Client: What surface does this 75-residue minibinder cover on its target, an HK97-family tail protein from Gammaproteobacteria?

Target: MVGLDDMQKQMSNLVDLATEKKKTKAAAMYAVKPMLDEAKSRAPVAEKAYYRYYRGSYRQRKRGNAKSSRQLMIPGKLKEAIKRKSVELDQSVGAAVYVGTAKALFNRKYYPFYWRFLERGTPKMAAKPIFRPTFDAGKYLALQRFKSRYKKYIDAIVKRQKLESLQDDGE

Starting binder: EPEPVFDIEAPPERRPEVLAEARAVVRAYRRESRDLDPLAPRIELLPLDRGGLRVINGPERDPDGRTTVSVVAAD

Predicted complex (target, then binder):
Amino acid sequence: MVGLDDMQKQMSNLVDLATEKKKTKAAAMYAVKPMLDEAKSRAPVAEKAYYRYYRGSYRQRKRGNAKSSRQLMIPGKLKEAIKRKSVELDQSVGAAVYVGTAKALFNRKYYPFYWRFLERGTPKMAAKPIFRPTFDAGKYLALQRFKSRYKKYIDAIVKRQKLESLQDDGE
Amino acid sequence: EPEPVFDIEAPPERRPEVLAEARAVVRAYRRESRDLDPLAPRIELLPLDRGGLRVINGPERDPDGRTTVSVVAAD
């Protein structure tokens, strides 16, 4: 497979910048799909909803208020909240797998912030990481999938431009 | 906020560039409030005039309290 530098040069010669960014984002979204699926598969699904309580600030604990924050843990909401999106950061374009929101009652959004405690663990809970194992298992496949899909886009553009040239000649 | 430890997997000639880009990505996420969550794995390209592909995980906190960002880059 040709290197990414060669493919990017070829694409930049075939299309304008806006199209090049669009194809890059699309290839990146394709590339991260297996990591999206793996991260969702690692998200735990409890059988029942329950409250999870977290430590408050030092001042709150001194006042005896040990329940300074909590989040309702709803079965399946972390899994639903794990998503992919195309991204543009500074001058880079790509895709991300991330924790977003899930649907809640009355069209409200639910952000399962407890995923951080699952990833790192707490004094009372052993870690059950989601993203580190997903990255370790899927990083090389993501690189391969991007290159393969990007090449496919280049080939399709070349074919289309050849057909358009023949049609303009009255053929 | 202390800089993370960067775990870079890249061709040796590309390592300085990949490190510089990874630092820039972390700084950009720290500046933008809606993207301050610990990073999930992602694929990003370098600016169009340079080429490059990287998969980034982190920042994540290790047991020593340090933050790590892992990057795999290819060409």

Consultant: It covers a helical face bearing target Phe131, Phe135, Leu143 and Phe146, and reaches a neighbouring strand at Leu89. Every structure and binding effect here is computed, not measured. Substitutions are always in the binder, and each variant builds on the incumbent, the best design so far.

Client: Can I order Glu9 to Phe, Asp37 to Tyr and Leu48 to Pro without losing binding? Glu9 hydrogen-bonds to target Tyr140, Asp37 to Tyr111 while pairing with Arg116, and Leu48 has no stable partner.

Consultant: No, predicted binding drops sharply, and no reliable complex emerges. Removing two acidic anchors may be responsible.

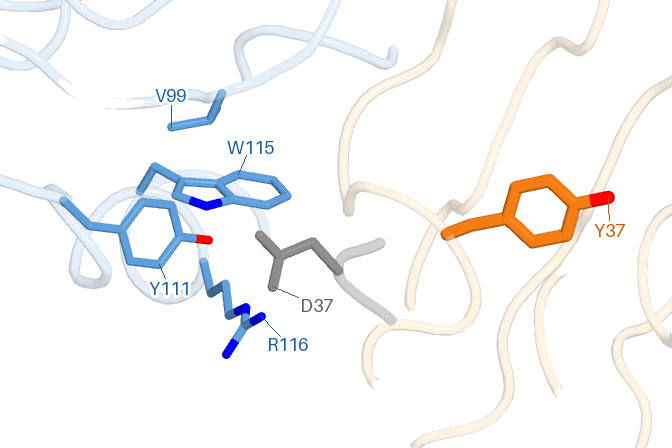
Asp37 to Tyr overlaid near target Tyr111 and Arg116, with old side chains gray, new ones orange and target residues blue. Only one of the repeated predictions is pictured each time, with dashes for its possible hydrogen bonds; a bond that most other predictions lack is treated as absent in the text.

Client: Would dropping Arg42 to Glu, Glu44 to Ser, Leu45 to Asp and Arg50 to Tyr mean missing a better binder? Leu45, on the second strand, meets target Phe146; the others contribute little contact.

Consultant: No, modelled binding declines steeply, with no dependable placement. Putting a charge against an aromatic ring is a plausible cause.

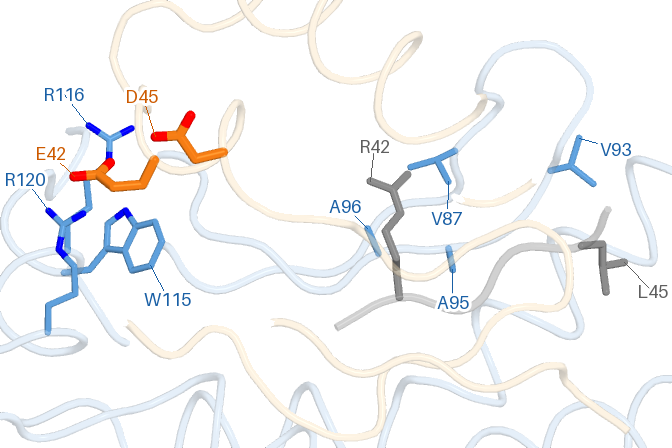
Leu45 to Asp and Arg42 to Glu overlaid, with target Val93, Ala95 and Ala96.

Client: Where does Ile43 to Phe, Leu45 to Ile and Asn57 to Phe stand? The originals respectively graze target Ala95, meet Phe146 and lie against Phe135.

Consultant: Level with the incumbent in predicted binding, so it is not adopted. Phe43 nestles among target Met35, Val97 and Phe131, Ile45 reaches Ala28, Val32 and Phe146, and both form backbone bonds to the target strand. Phe57 adds Arg132. These contacts don't explain the lack of gain.

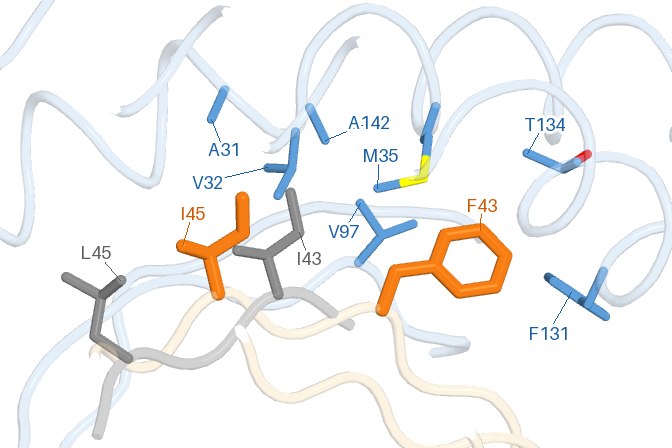
Ile43 to Phe and Leu45 to Ile overlaid, with target Val32, Met35 and Phe131.

Client: Is Arg42 to Tyr, Leu48 to Met and Val55 to Ile an upgrade or a downgrade? Arg42 brushes target Ala96, Leu48 is free, and third-strand Val55 sits among Phe135, Lys139 and Leu143.

Consultant: A large predicted downgrade, without a trustworthy pose. Val55's niche may be too tight for isoleucine, though either companion could be responsible.

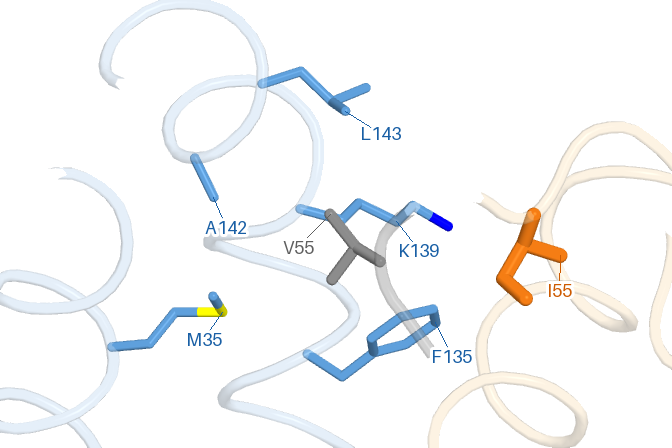
Val55 to Ile overlaid, with target Phe135, Lys139 and Leu143.

Client: I need to match the incumbent. Does Glu32 to Ile, Leu48 to Gln, Asn57 to Ile and Asp75 to Lys clear that bar? The first two lack partners, Asn57 meets target Phe135, and Asp75's backbone bonds to Lys147.

Consultant: No, expected binding falls far short. With no credible complex, the cause is unclear.

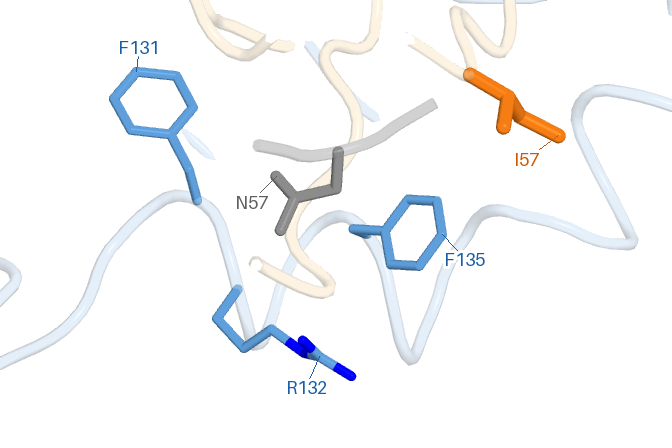
Asn57 to Ile overlaid, with target Phe131, Arg132 and Phe135.

Client: Is it safe to order Glu9 to Val, Arg42 to Phe, Val55 to Glu and Arg61 to Tyr? The originals respectively bond to target Tyr140, skim Ala96, rest between Phe135 and Leu143, and face like-charged Arg120.

Consultant: No, computed binding plunges and the placement is uncertain. Burying an acid at 55 could outweigh any relief from repulsion at 61.

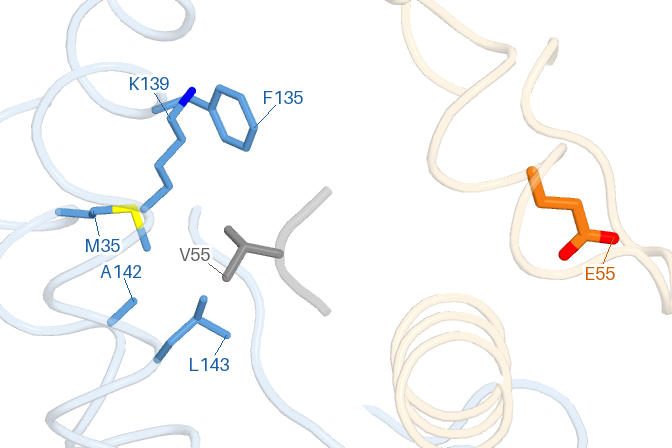
Val55 to Glu overlaid, with target Phe135, Lys139 and Leu143.

Client: I'm tempted to drop Asn57 to Ser with Asp75 to Lys, where the originals touch target Phe135 and Lys147. Would I miss anything?

Consultant: No, predicted binding declines. Ser57 still meets Phe135, but Lys75 loses the backbone bond and only grazes target Leu4. Its positive charge may sit poorly near Lys147.

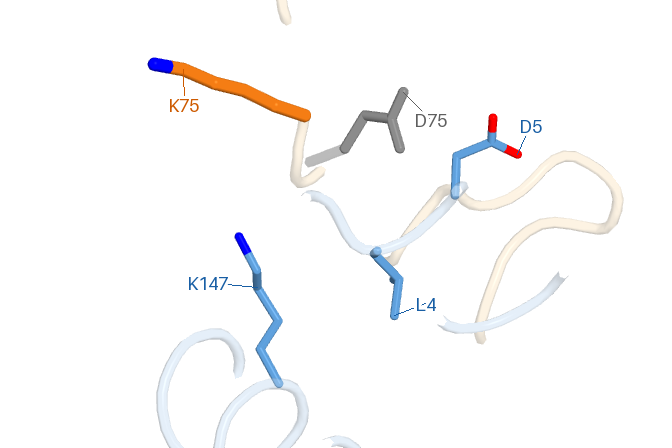
Asp75 to Lys, with target Leu4, Asp5 and Lys147.

Client: How does Ala40 to Asp, Ile43 to Ser and Val72 to Thr compare? Ala40 has no lasting contact, Ile43 skims target Ala95, and Val72 lies against Lys139 and Tyr140.

Consultant: Far behind in modelled binding, with no settled pose. All three add polarity, perhaps weakening hydrophobic packing.

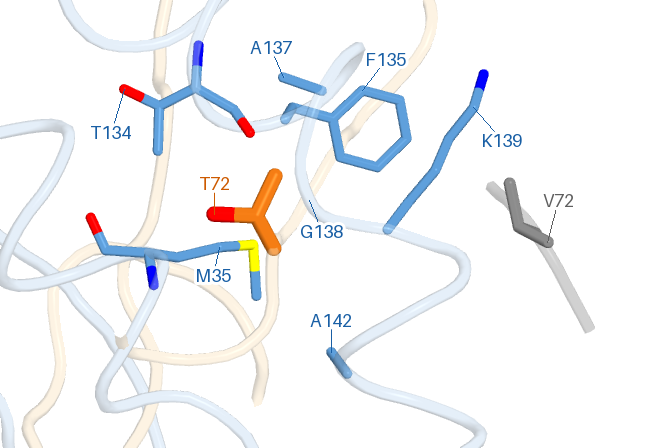
Val72 to Thr overlaid, with target Phe135 and Lys139.

Client: Upgrade or downgrade for Asp7 to Trp, Leu45 to Thr, Arg50 to Asn and Asn57 to Ala? Asp7 and Arg50 brush target Arg132 and Asp5; Leu45 and Asn57 contact Phe146 and Phe135.

Consultant: A steep predicted downgrade, with no reliable complex. Smaller side chains at 45 and 57 may leave those rings poorly covered.

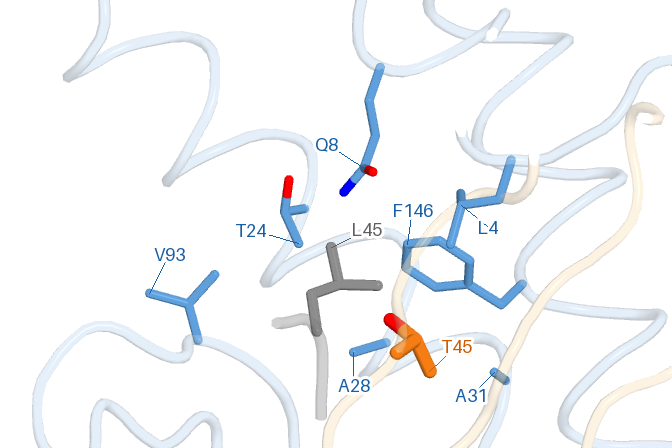
Leu45 to Thr overlaid, with target Ala28, Val93 and Phe146.

Client: Does Asp7 to His, Glu9 to Asp, Ala28 to Val and Ala40 to Leu meet my bar? Asp7 grazes target Arg132, Glu9 bonds to Tyr140, helical Ala28 touches Leu89, and Ala40 is unengaged.

Consultant: No, expected binding is far lower and the pose unresolved. Aspartate may be too short to reach Tyr140, or the added bulk may crowd the interface.

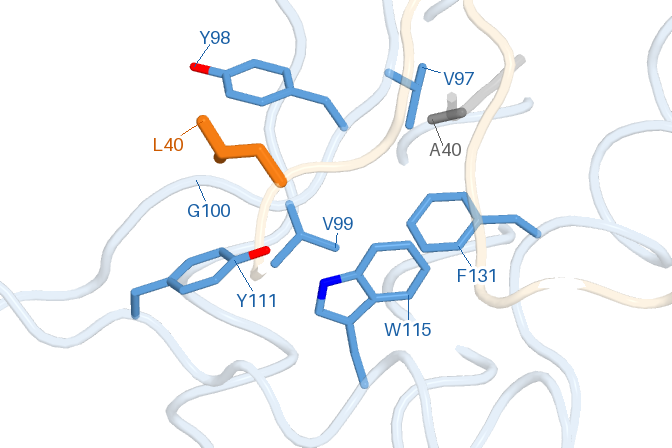
Ala40 to Leu overlaid, with target Tyr111, Trp115 and Phe131.

Client: Can I order Glu9 to Val, Val25 to Ile and Asp35 to Lys without worry? Glu9 bonds to target Tyr140, helical Val25 touches Leu89, and Asp35 has no partner.

Consultant: No, binding is predicted to drop. Val9 only skims Tyr140, and neither Ile25 nor Lys35 holds a contact. Binder Glu60 escapes like-charged target Glu119, but that apparently cannot offset the lost hydrogen bond and packing.

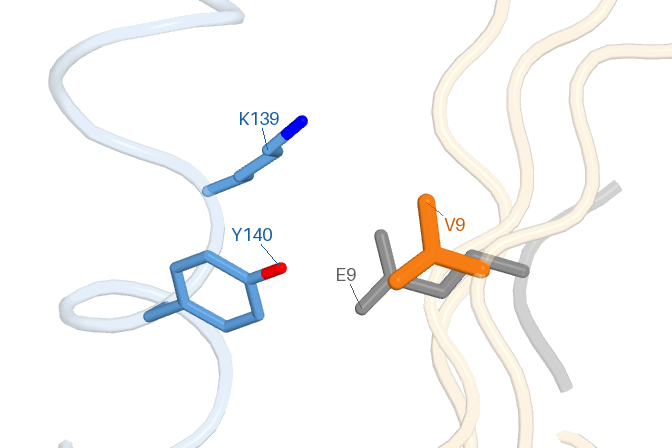
Glu9 to Val, with target Lys139 and Tyr140.

Client: Would I miss a better binder by skipping Val25 to Thr, Pro38 to Phe, Ala40 to Lys and Ala74 to His? Val25 meets target Leu89, Pro38 brushes Arg116, Ala40 is free, and Ala74 touches Leu143.

Consultant: No, computed binding declines severely, leaving no convincing pose. Bulkier residues may disturb the loops, but that is conjecture.

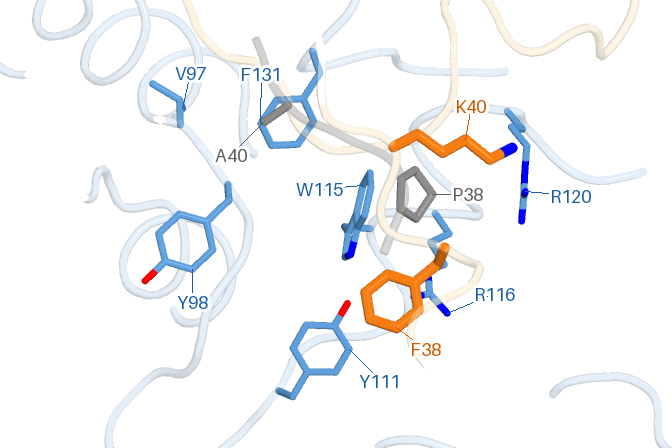
Pro38 to Phe and Ala40 to Lys overlaid, with target Trp115 and Arg116.

Client: Where does Arg31 to Leu, Glu32 to Ile, Leu46 to Gln and Leu48 to Gln stand? Arg31 forms a salt bridge with target Asp90, Leu46 grazes Ser92, and the others lack partners.

Consultant: Far behind in predicted binding, with no dependable complex. Losing the salt bridge may contribute.

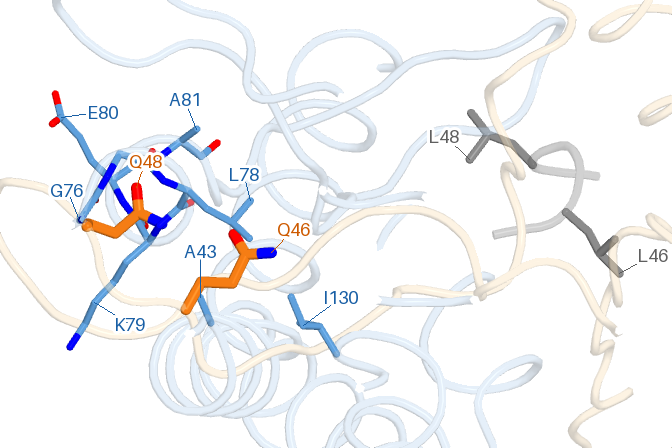
Leu46 to Gln and Leu48 to Gln overlaid, with target Lys77, Leu78 and Lys79.

Client: Is Arg50 to Asp with Asn57 to His an upgrade or a downgrade? Loop residue Arg50 skims target Asp5, and Asn57 rests on Phe135.

Consultant: A predicted upgrade, and the new incumbent. His57 spans target Phe131, Arg132 and Phe135, while Asp50 only brushes Asp5 and Gln8. Binder Glu44 and Leu46 also settle against target Val87 and Ser92. A compact polar ring may suit the mixed aromatic and charged site at 57, though neither substitution is tested alone.

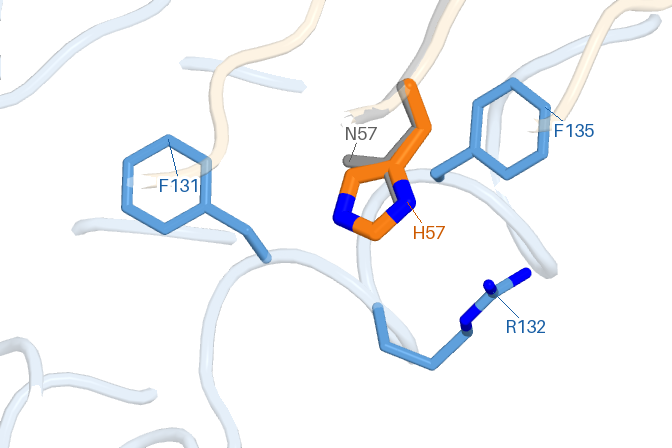
Asn57 to His, with target Phe131, Arg132 and Phe135.

Client: Does Ala40 to Gly, Glu44 to Phe, Pro47 to Glu and Leu48 to Phe at least match that? Ala40 now touches target Trp115, Glu44 meets Val87 and Ala96, Pro47 meets Thr24, Val93 and Phe146, and Leu48's backbone bonds to Gln8.

Consultant: Yes, it surpasses it in modelled binding and becomes the incumbent. Phe44 covers target Leu89 and Ala96, Phe48 meets Ser92, and Gly40 only grazes Trp115. Glu47 hydrogen-bonds to Thr24 and, through the backbone NH that proline lacks, can pair with Val93. Binder Asp49 adds a backbone bond to Gln91. Longer strand pairing and better hydrophobic cover probably outweigh the lost bonds to Gln8.

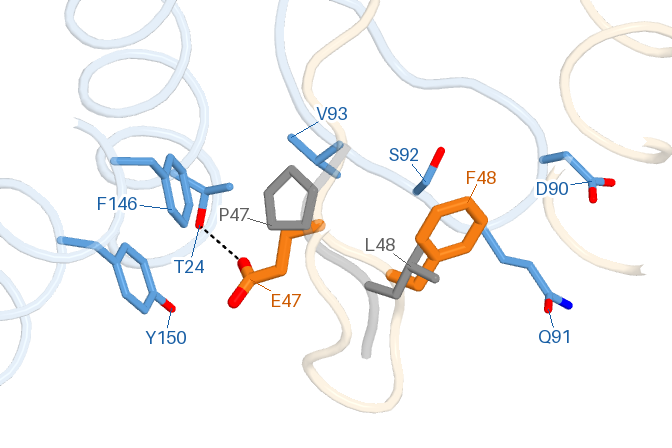
Pro47 to Glu and Leu48 to Phe, with target Thr24, Ser92 and Val93.

Client: Can I order Glu32 to Lys, Leu45 to Trp and Arg54 to Leu without losing binding? Glu32 brushes target Glu88 and Leu89, and Arg54 is free. Leu45 sits among Ala28, Val32, Ala142 and Phe146, its backbone paired with Ala95.

Consultant: Yes, binding is predicted to improve, making this the incumbent. Lys32 bonds to target Glu88's backbone and lies against Leu89; Leu54 stays unengaged. The pose shifts: Trp45 meets target Leu4, Gln8, Thr24 and Phe146 and pairs with Val93. Binder Ile43 takes over Leu45's pocket, and Pro41 fills the site Ile43 leaves. The large ring may favor this two-residue slide, though the credit belongs to the set.

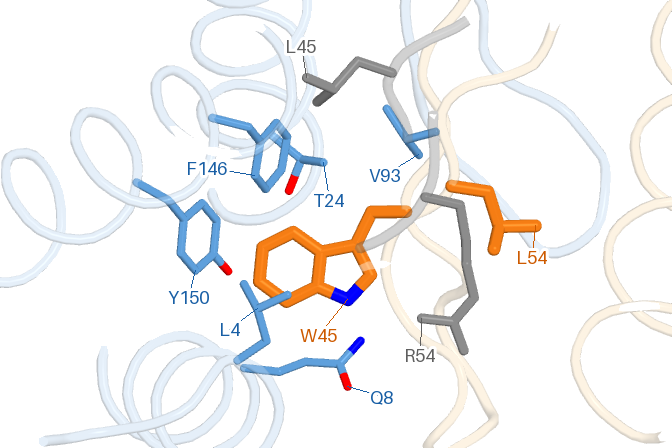
Leu45 to Trp and Arg54 to Leu overlaid, with target Leu4, Thr24 and Phe146.

Client: Would dropping Glu9 to Leu, Leu39 to Arg, Phe44 to Tyr and Ser70 to Ala cost me a better binder? Glu9 and Ser70 hydrogen-bond to target Tyr140 and Arg132, Leu39 meets Trp115 and Glu119, and Phe44 covers Val87, Leu89 and Val93.

Consultant: No, predicted binding falls steeply, with no reliable pose. Removing two hydrogen bonds while making two hydrophobic contacts more polar probably costs too much.

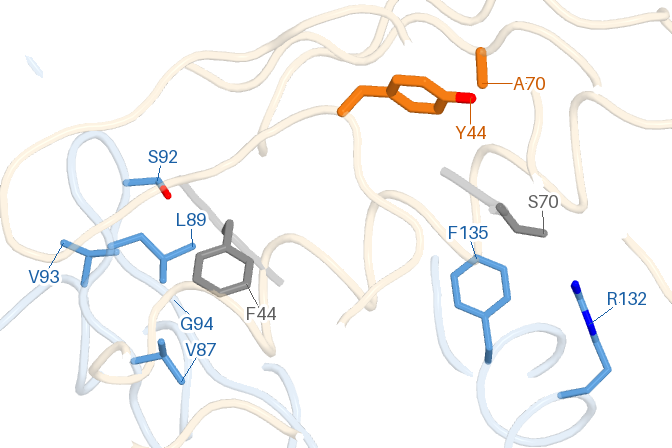
Phe44 to Tyr and Ser70 to Ala overlaid, with target Val87, Leu89 and Arg132.

Client: Which design comes out best?

Consultant: The one carrying Lys32, Gly40, Phe44, Trp45, Glu47, Phe48, Asp50, Leu54 and His57. Its predicted binding is far better than the start's, with a confidently modelled interface.

Final binder: EPEPVFDIEAPPERRPEVLAEARAVVRAYRRKSRDLDPLGPRIFWLEFDDGGLLVIHGPERDPDGRTTVSVVAAD

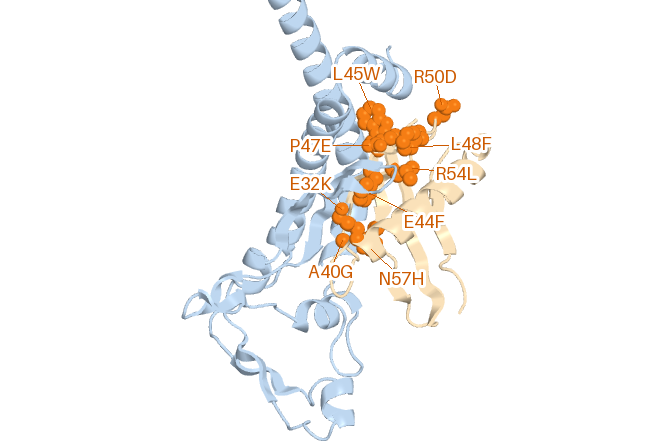
The final complex, target pale blue and binder pale orange, with substituted side chains as orange spheres.

Client: So what does this target want from a binder?

Consultant: The predictions favor a strand pairing with the target's backbone from Gln91 to Val97, with hydrophobic side chains on both faces. Binder Pro41, Ile43 and Trp45 face the target helices, while Phe44 covers target Val87 and Leu89. Alongside, binder Leu53, Val55 and His57 cover the helix from target Phe131 to Phe146.

At the rim, they favor binder Glu9 bonding to target Tyr140, Ser70 and Glu60 engaging Arg132, Lys32 reaching Glu88's backbone, and acids at 35 and 37 pairing with Lys85 and Arg120.

They argue against replacing Glu9, putting small polar residues at 43 or 45, changing Val55, or enlarging position 40. Every variant combines substitutions, so these preferences for individual positions remain inferences.